The binder covered a broad surface of bacterial leucyl/phenylalanyl-tRNA–protein transferase, running from proline-rich loops near the N-terminus, across strands bearing tryptophan and leucine, to a site where polar groups mix with methionines. All structures and binding effects described here were inferred by computation, and none was observed in an experiment.

Target sequence: MSEPIHQPFWLDSKPVVFPPTHLAMTEPDGLLAVGGDLTPEWLLNAYHKGIFPWFNEDDPILWWTPNPRSVLFINSLKVRRSLIKTIRKQQFTVTLDQQFEDVMHQCANIERHDQDGTWISEEMLSAYTQLHKSGHAHSVEVWKDNQLVGGLYGVAIGKVFFGESMFSKVPDASKIALVALCQQLKAWGFRIIDTQMETAHLRSLGATLISREYFESILKQETHKDFAPKPWTLEVDWQAPFLAQPTIKKQKTTTP

Starting minibinder, 89 residues: MSEEERRKKKEIEVMAMIAEILIRQLDKNDFLNEDHRRAVREFRRRYRRIRENGEYNEENVEYLLEILRRLFERLFKLIGRLKWGDKSE

Structure prediction before any mutation:
Amino acid sequence: MSEPIHQPFWLDSKPVVFPPTHLAMTEPDGLLAVGGDLTPEWLLNAYHKGIFPWFNEDDPILWWTPNPRSVLFINSLKVRRSLIKTIRKQQFTVTLDQQFEDVMHQCANIERHDQDGTWISEEMLSAYTQLHKSGHAHSVEVWKDNQLVGGLYGVAIGKVFFGESMFSKVPDASKIALVALCQQLKAWGFRIIDTQMETAHLRSLGATLISREYFESILKQETHKDFAPKPWTLEVDWQAPFLAQPTIKKQKTTTP
Amino acid sequence: MSEEERRKKKEIEVMAMIAEILIRQLDKNDFLNEDHRRAVREFRRRYRRIRENGEYNEENVEYLLEILRRLFERLFKLIGRLKWGDKSE
């Protein structure tokens, strides 16, 4: 017996209300609602419930809550040998919250020679910039030779970081951003980064799929933890765990 | 029109609306290959016939849904690439 499809819910711009997430469409998976508005209030309400937006300018907003959900447990971050070599070269510096809008623009940059186009609309830029000014949205900047060469941004509510996007202009720069972020988040007691959907790139870094129900149970617990919205600075020496521990080999001490 | 037909009509109209949103987003990002473009043409052609002939039934719901699933899978790949892909390589 085939299941009937759930129709997405059509939302007015007010009130800020989402239907229960279990009513999201199953085919296609994860679409919950269409419409609403792209304001800080809509975004924060959505993230609290495990809902994220996707849209292009001039289209209605699509609100998603996929099952399964992609997440990165911070203690499961994979830092492969080649990335450790890159970190040990110490060619990158990392900052938090220094160039939020530029990081967003770089994440949205589509390499097209004949257009200034971006997949992020002006409304999205405005809403996330407002979240940044209120201490809810944050950026990671990766610098090489005083140039912004990589980064990522996202939203924090309590002790959950909802990752939004990353970019890399040179090899490994986005991975450096994620490693440094994870070191700082770990020090602040965060357990999880929301990555929404599975990609090969995120999977190579240790992201995994969990059920929506399990993800929501984590949100209920972690978004209410005391971690006030505020500007971020990098407080940890993020490279230290990866800097040279001499490889100690057993020495053969026999003499003829 | 029967209650069942009215229900199928609503389902088909919602699917058509969602499909056009997916198609616009995929097209704006040049993420439709020839197979997907063929699927788009099939979807639009079938939807037109359903509307013109009043063929609001389960067989047509399943036909459109199968194409919609393929477009949706493609959009999720695009979203993941745009948000999380390595743009330097």
């Amino acid at each position: 017996m085939s299941e009937p499809i759930h129709q997405p819910f059509w939302l007015d711009s007010k009130p800020v209300v989402f239907p229960p997430t279990h009513l999201a469409m199953t085919e296609p998976d994860g679409l919950l609602a269409v419409g609403g508005d792209l304001t800080p209030e809509w975004l924060l309400n959505a993230y609290h419930k495990g809902i994220f937006p996707w849209f292009n300018e001039d289209d209605p907003i699509l609100w998603w809550t996929p099952n399964p959900r992609s997440v990165l447990f911070i203690n499961s971050l994979k830092v492969r040998r080649s990335l450790i070599k890159t970190i040990r070269k110490q060619q990158f510096t990392v900052t938090l919250d220094q160039q939020f809008e530029d990081v967003m623009h770089q994440c949205a940059n589509i390499e097209r020679h004949d257009q200034d186009g971006t997949w992020i609309s002006e409304e999205m830029l405005s809403a996330y910039t407002q979240l940044h000014k209120s201490g809810h949205a944050h950026s990671v900047e990766v610098w090489k030779d005083n140039q912004l060469v990589g980064g990522l941004y996202g939203v924090a509510i309590g002790k959950v970081f909802f990752g939004e996007s990353m970019f890399s202009k040179v090899p490994d720069a986005s991975k450096i951003a994620l490693v440094a972020l994870c070191q700082q988040l770990k020090a602040w007691g965060f357990r999880i980064i929301d990555t929404q959907m599975e990609t090969a790139h995120l999977r190579s870094l240790g992201a995994t799929l969990i059920s929506r129900e399990y993800f929501e149970s984590i949100l209920k617990q972690e978004t209410h933890k005391d971690f006030a919205p505020k500007p971020w600075t990098l407080e940890v020496d993020w490279q230290a765990p990866f800097l040279a521990q001499p490889t100690i080999k057993k020495q053969k001490t026999t003499t003829p | 029109m029967s209650e069942e037909e009215r229900r199928k009509k609503k389902e088909i109209e919602v699917m058509a609306m969602i499909a056009e949103i997916l198609i616009r987003q995929l097209d704006k990002n040049d993420f439709l290959n020839e197979d997907h473009r063929r699927a788009v043409r099939e979807f639009r052609r079938r939807y037109r016939r359903i509307r013109e002939n009043g063929e609001y039934n389960e067989e047509n719901v399943e036909y459109l849904l199968e194409i919609l699933r393929r477009l949706f899978e493609r959009l999720f790949k695009l979203i993941g690439r745009l948000k999380w892909g390595d743009k330097s390589e």

The starting design was the first baseline, and it met the target mainly through helices 1 and 3. Near the end of helix 3, its Lys83 formed a salt bridge with the target's Glu164, while its Trp84 lay against target residues Gly163 through Met166, Thr195, Thr199 and Leu202.

Predicted affinity after Leu65→Lys/Lys83→Ser was greatly reduced. Leu65 had rested against the target's Ile5 and Glu27. Lys83, besides its salt bridge, had packed against target Trp54 and hydrogen-bonded to Gln196. The variant could not be placed reliably. Serine's lack of reach and charge was a plausible cause, though the pair did not isolate it.

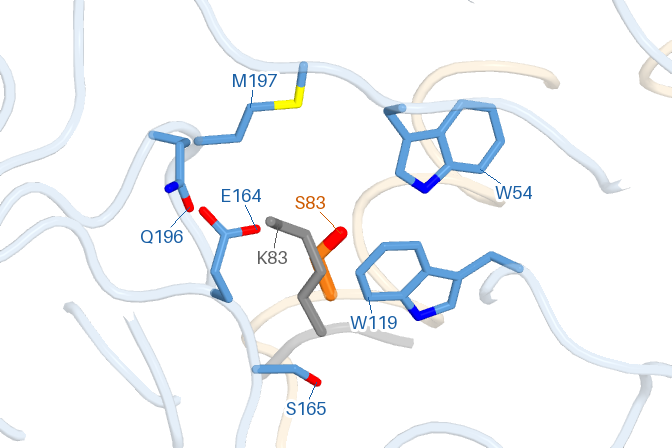
Lys83→Ser, with the old side chain in gray, the new one in orange, and target residues including Trp54, Glu164 and Gln196 in blue. In every panel, a dashed line is a polar contact in that particular model; the text counts only contacts that most of the models share.

The short version for Ile79→Phe/Trp84→Asn was a prediction of much worse binding. Ile79 had touched the target's Trp54 and Met197, and no dependable binding mode emerged for the variant. Phenylalanine may have crowded that spot, or the small, polar asparagine may have failed to replace the broad ring of Trp84.

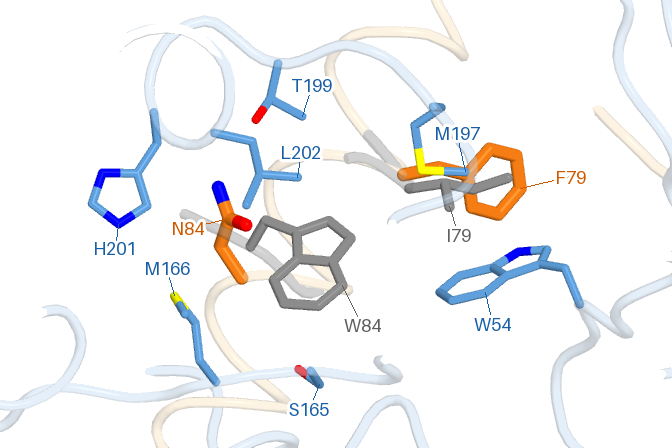
Ile79→Phe/Trp84→Asn laid onto the baseline pose, with target Trp54, Met166, Met197 and Leu202.

With Arg24→Lys, binding was expected to be comparable. On helix 1, Arg24 had formed a salt bridge with Asp59 in a target loop. Lysine kept the bridge and also packed against that aspartate, suggesting that either positive side chain could serve. The baseline stayed as it was.

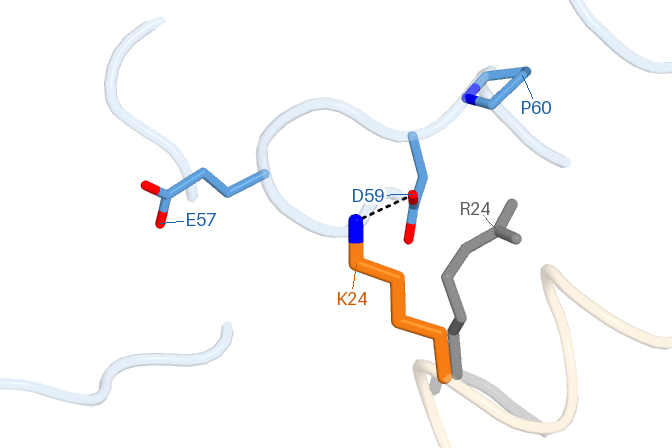
Arg24→Lys beside target Glu57, Asp59 and Pro60.

Here Met15→Ala/Gln25→Ile kept modelled binding steady. Alanine gave up most of methionine's contact with the target's Ile5. Isoleucine traded a hydrogen bond to target Trp54 for packing against Trp54 and Asn56, plus a backbone hydrogen bond to Asn56. The binder's Leu75 also gained contact with Trp54, while its Leu65 left target Glu27. Gains and losses may have cancelled, and neither mutation was kept.

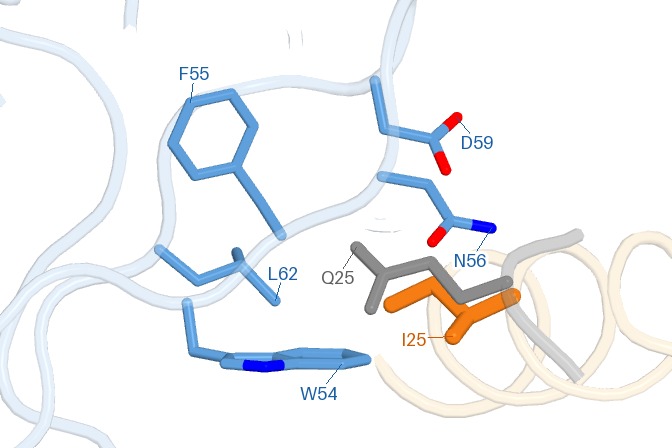
Gln25→Ile with target Trp54, Phe55 and Asn56.

Computed affinity after Gly80→Met/Lys83→Val fell sharply. Gly80 had only grazed the target's Met197 and Thr199, and the variant had no trustworthy placement. Valine could not reproduce lysine's salt bridge to target Glu164, and methionine may have added bulk where there was little room.

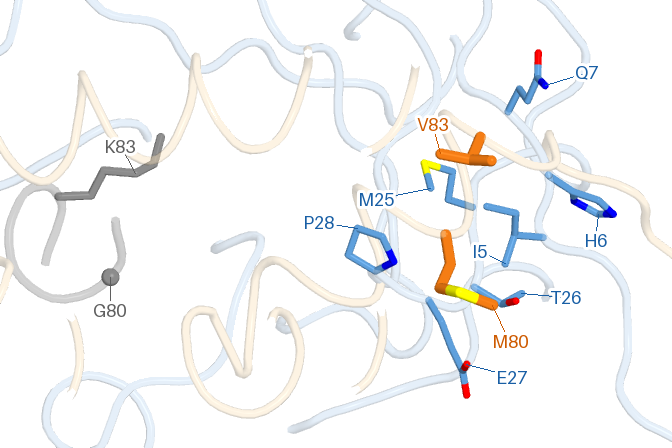
Gly80→Met/Lys83→Val laid onto the baseline pose, with target Ile5, His6, Met25 and Glu27.

In short, Arg24→Met/Leu82→Arg was predicted to bind far worse. The pair removed the charge facing the target's Asp59 and introduced one where leucine had lain against target Trp54 and Trp119. Either change could have been costly, and the modelled complex was too uncertain to show new contacts.

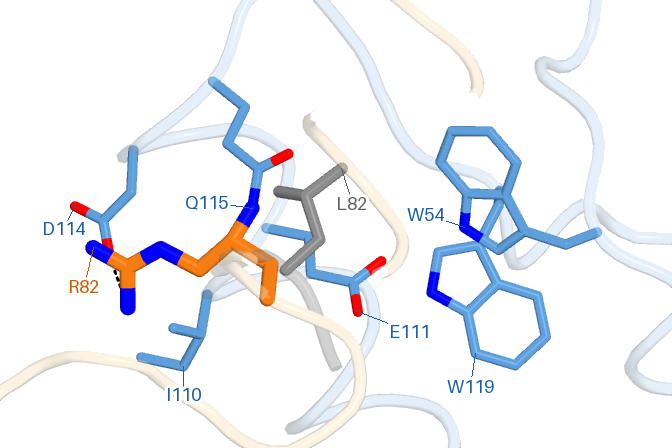
Leu82→Arg among target Trp54, Ile110 and Trp119.

With Leu75→Phe/Ile79→Ser, binding was expected to be much poorer. Leu75 had made only glancing contact with the target's Trp54 and Trp64. No reliable pose was found, but serine presumably lost the nonpolar packing of Ile79 against target Trp54 and Met197, and a larger neighbour on helix 3 did not rescue it.

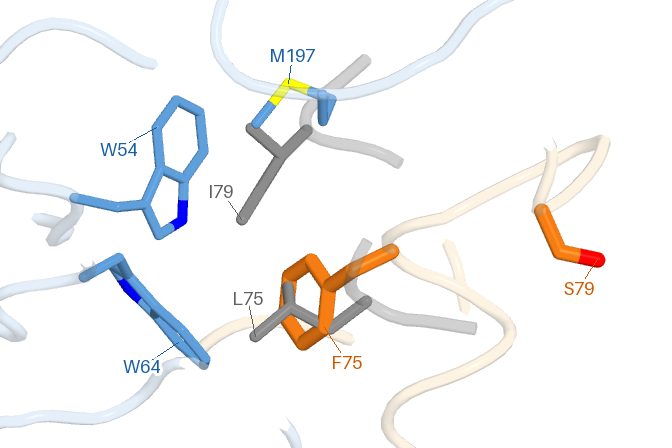
Leu75→Phe/Ile79→Ser laid onto the baseline pose, with target Trp54, Trp64 and Met197.

Here Met17→Val/Ile21→Trp lowered predicted binding steeply. On helix 1, Met17 had met the target's Trp10, and Ile21 its Pro60 and Leu62. The variant's position on the target was unresolved. Valine is shorter than methionine and less suited to a helix, while tryptophan may have been too large for the space isoleucine occupied.

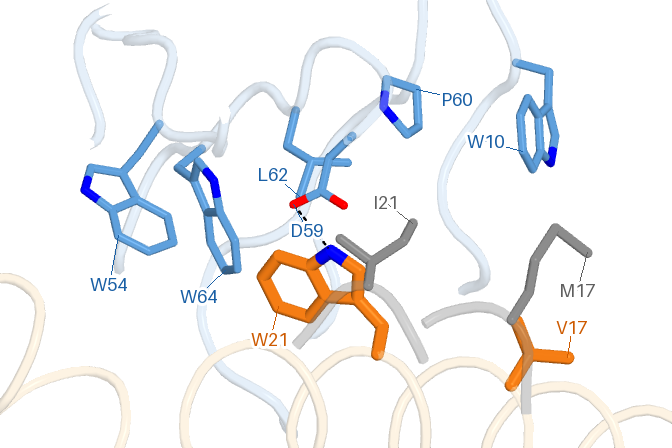
Met17→Val/Ile21→Trp with target Trp10, Pro60 and Leu62.

Modelled affinity after Met17→Ile/Lys83→His was much reduced. No convincing complex emerged. Histidine is shorter than lysine and mostly neutral, so it was probably a poor partner for the target's Glu164. That fitted the earlier losses involving Lys83, although altered packing against target Trp10 could have contributed.

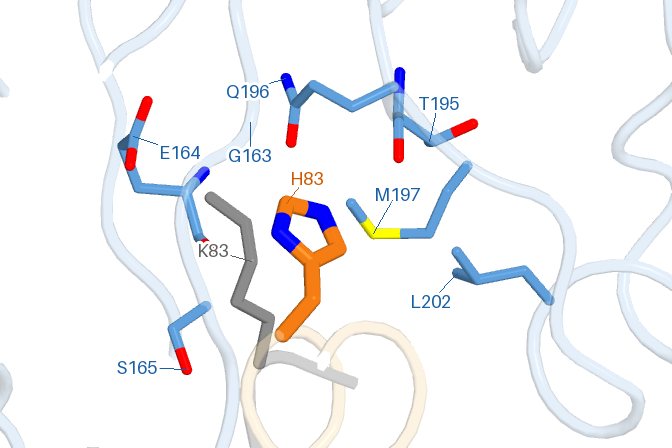
Lys83→His laid onto the baseline pose, with target Glu164, Ser165 and Gln196.

The short version for Phe76→Met/Leu82→Ile was no expected change in binding. Phe76 had lain against the target's Trp64 and Pro66, whereas methionine touched its Met197. Isoleucine retained leucine's contacts with target Trp54 and Trp119 and added a backbone hydrogen bond to Ser165. Both sites apparently tolerated another hydrophobic side chain, but the pair was not carried forward.

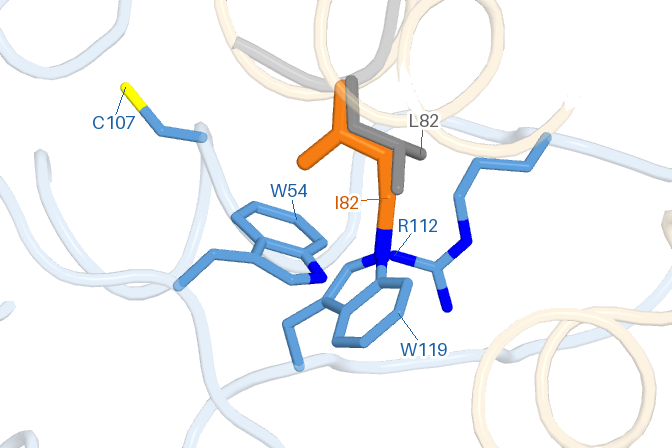
Leu82→Ile with target Trp54, Cys107 and Trp119.

With Ile18→Gln, binding was predicted to be poorer. Ile18 had sat among the target's Pro8, Met25 and Leu31, and glutamine lost touch with Leu31. Among other shifts, the binder's Gln25 lost its hydrogen bond to target Trp54 and made a backbone one to Asn56. A polar amide probably suited this greasy patch less well than isoleucine.

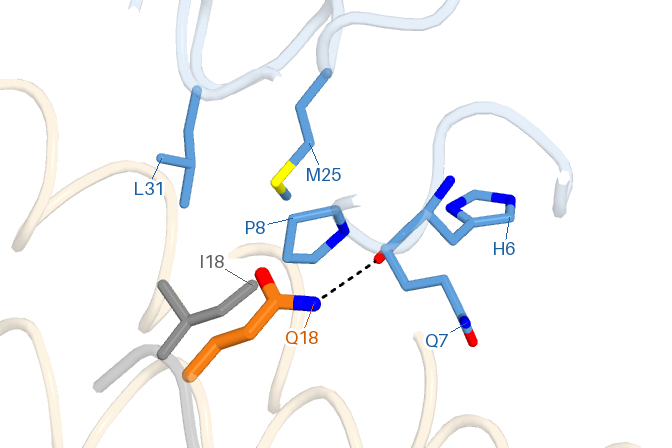
Ile18→Gln with target Pro8, Met25 and Leu31.

Here Phe72→Leu/Ile79→Arg greatly lowered computed binding. The ring of Phe72 had spanned the target's Pro28, Asp29 and Trp64, and the variant's contacts could not be established. Leucine offered less surface, and arginine put a charge at a position that had faced target Trp54 and Met197. Either might explain the loss.

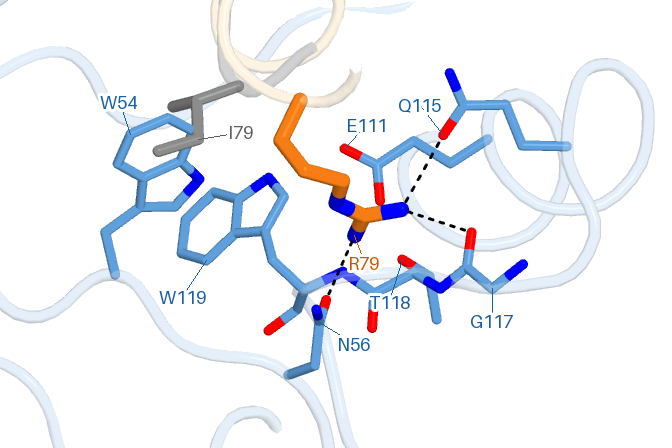
Ile79→Arg with target Trp54, Asn56, Glu111 and Trp119.

Predicted affinity after Arg69→Tyr was essentially unchanged. Arginine's salt bridge with the target's Glu27 gave way to a hydrogen bond to that residue's backbone and packing against Glu27 and Pro28. This loop seemed to accept an aromatic partner about as readily as a charged one, and the baseline kept arginine.

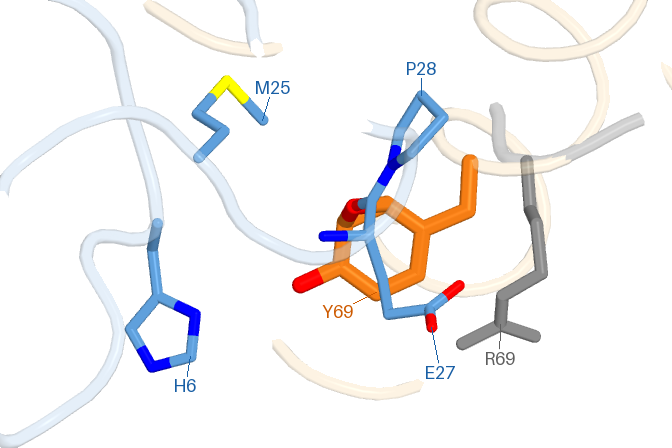
Arg69→Tyr beside target Met25, Glu27 and Pro28.

In brief, Glu11→Ser/Trp84→Met was expected to bind much worse. Glu11 had only brushed the target's Gln7, whereas Trp84 had packed extensively and hydrogen-bonded to the backbone of target Thr195. Losing the indole ring was the likelier cause, although the mutations came together and yielded no dependable pose.

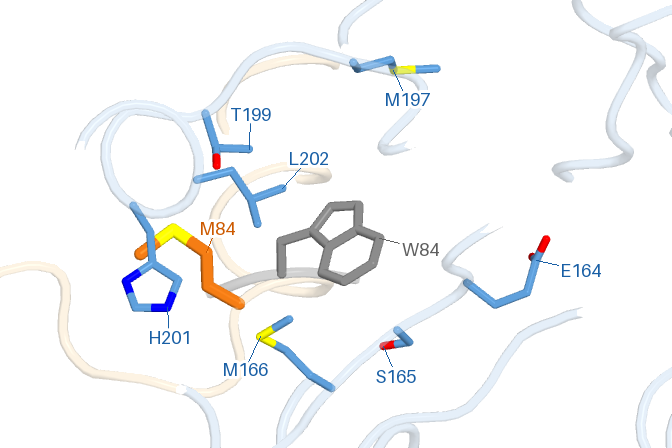
Trp84→Met with target Glu164, Met166, Thr199 and Leu202.

With Asn29→Phe, binding was predicted to be far better. Asn29, on helix 1, had scarcely reached the target's Asn56 and Trp119. Phenylalanine settled against target Thr118 and Trp119, probably covering nonpolar surface that the small amide had left exposed. The binder's Glu11 also gained contact with target His6, and its Lys28 a hydrogen bond to Asn56, while its Leu65 lost target Glu27. This variant became the baseline.

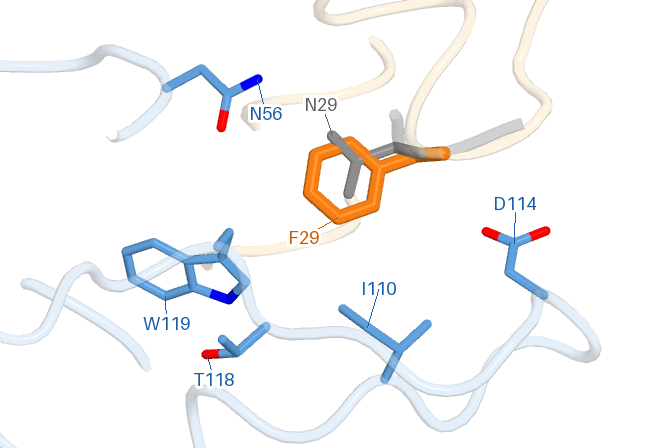
Asn29→Phe with target Asn56, Ile110, Thr118 and Trp119.

Here Leu65→Lys/Arg70→Ile raised modelled binding over the new baseline. Leu65 had touched the target's His6, and lysine reached both His6 and Glu27. Its charge may have suited the acidic loop, although no salt bridge appeared. Position 70 had no consistent target contact before or after, so contacts did not explain any part it played. The binder's Lys10 and Glu11 gained packing against target Ile5, while losses included the hydrogen bond from its Lys83 to target Gln196. Both mutations were kept. The result also suggested that Lys83→Ser had caused the damage when paired with Leu65→Lys earlier.

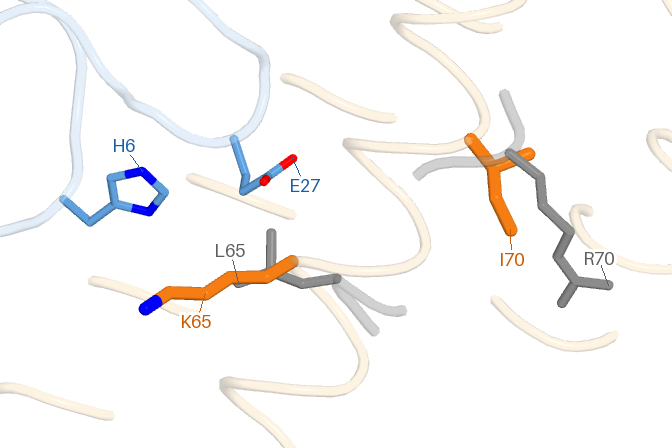
Leu65→Lys/Arg70→Ile with target His6 and Glu27.

The best design overall carried Asn29→Phe/Leu65→Lys/Arg70→Ile. It had a confidently modelled interface and was predicted to bind far better than the start.

Its sequence: MSEEERRKKKEIEVMAMIAEILIRQLDKFDFLNEDHRRAVREFRRRYRRIRENGEYNEENVEYLKEILRILFERLFKLIGRLKWGDKSE

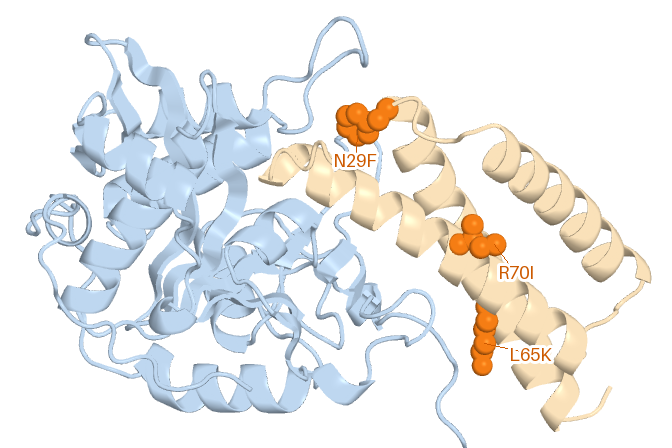
The whole final complex, with the target in pale blue, the binder in pale orange and the side chains of Asn29→Phe/Leu65→Lys/Arg70→Ile as orange spheres.

The predictions favored a binder anchored by helix 3, with a long positive side chain at 83 for the target's Glu164, tryptophan at 84 against its Met166, Thr195 and Leu202, and isoleucine at 79 against its Trp54 and Met197. Every variant altering one of these fared far worse, though always with a second mutation present. Hydrophobic side chains at binder positions 72, 76 and 82 covered the target's tryptophans and nearby prolines. On helix 1, the predictions favored phenylalanine at 29 against target Trp119, the clearest single gain, along with nonpolar residues at 17, 18 and 21 and a positive charge at 24 for target Asp59. Near the target's Glu27 there was more freedom, with lysine accepted at binder position 65 and arginine or tyrosine at 69. The predictions argued against shortening the anchors, putting polar or charged groups at 18, 79 or 82 and, less certainly, adding bulk at 21, 79 or 80.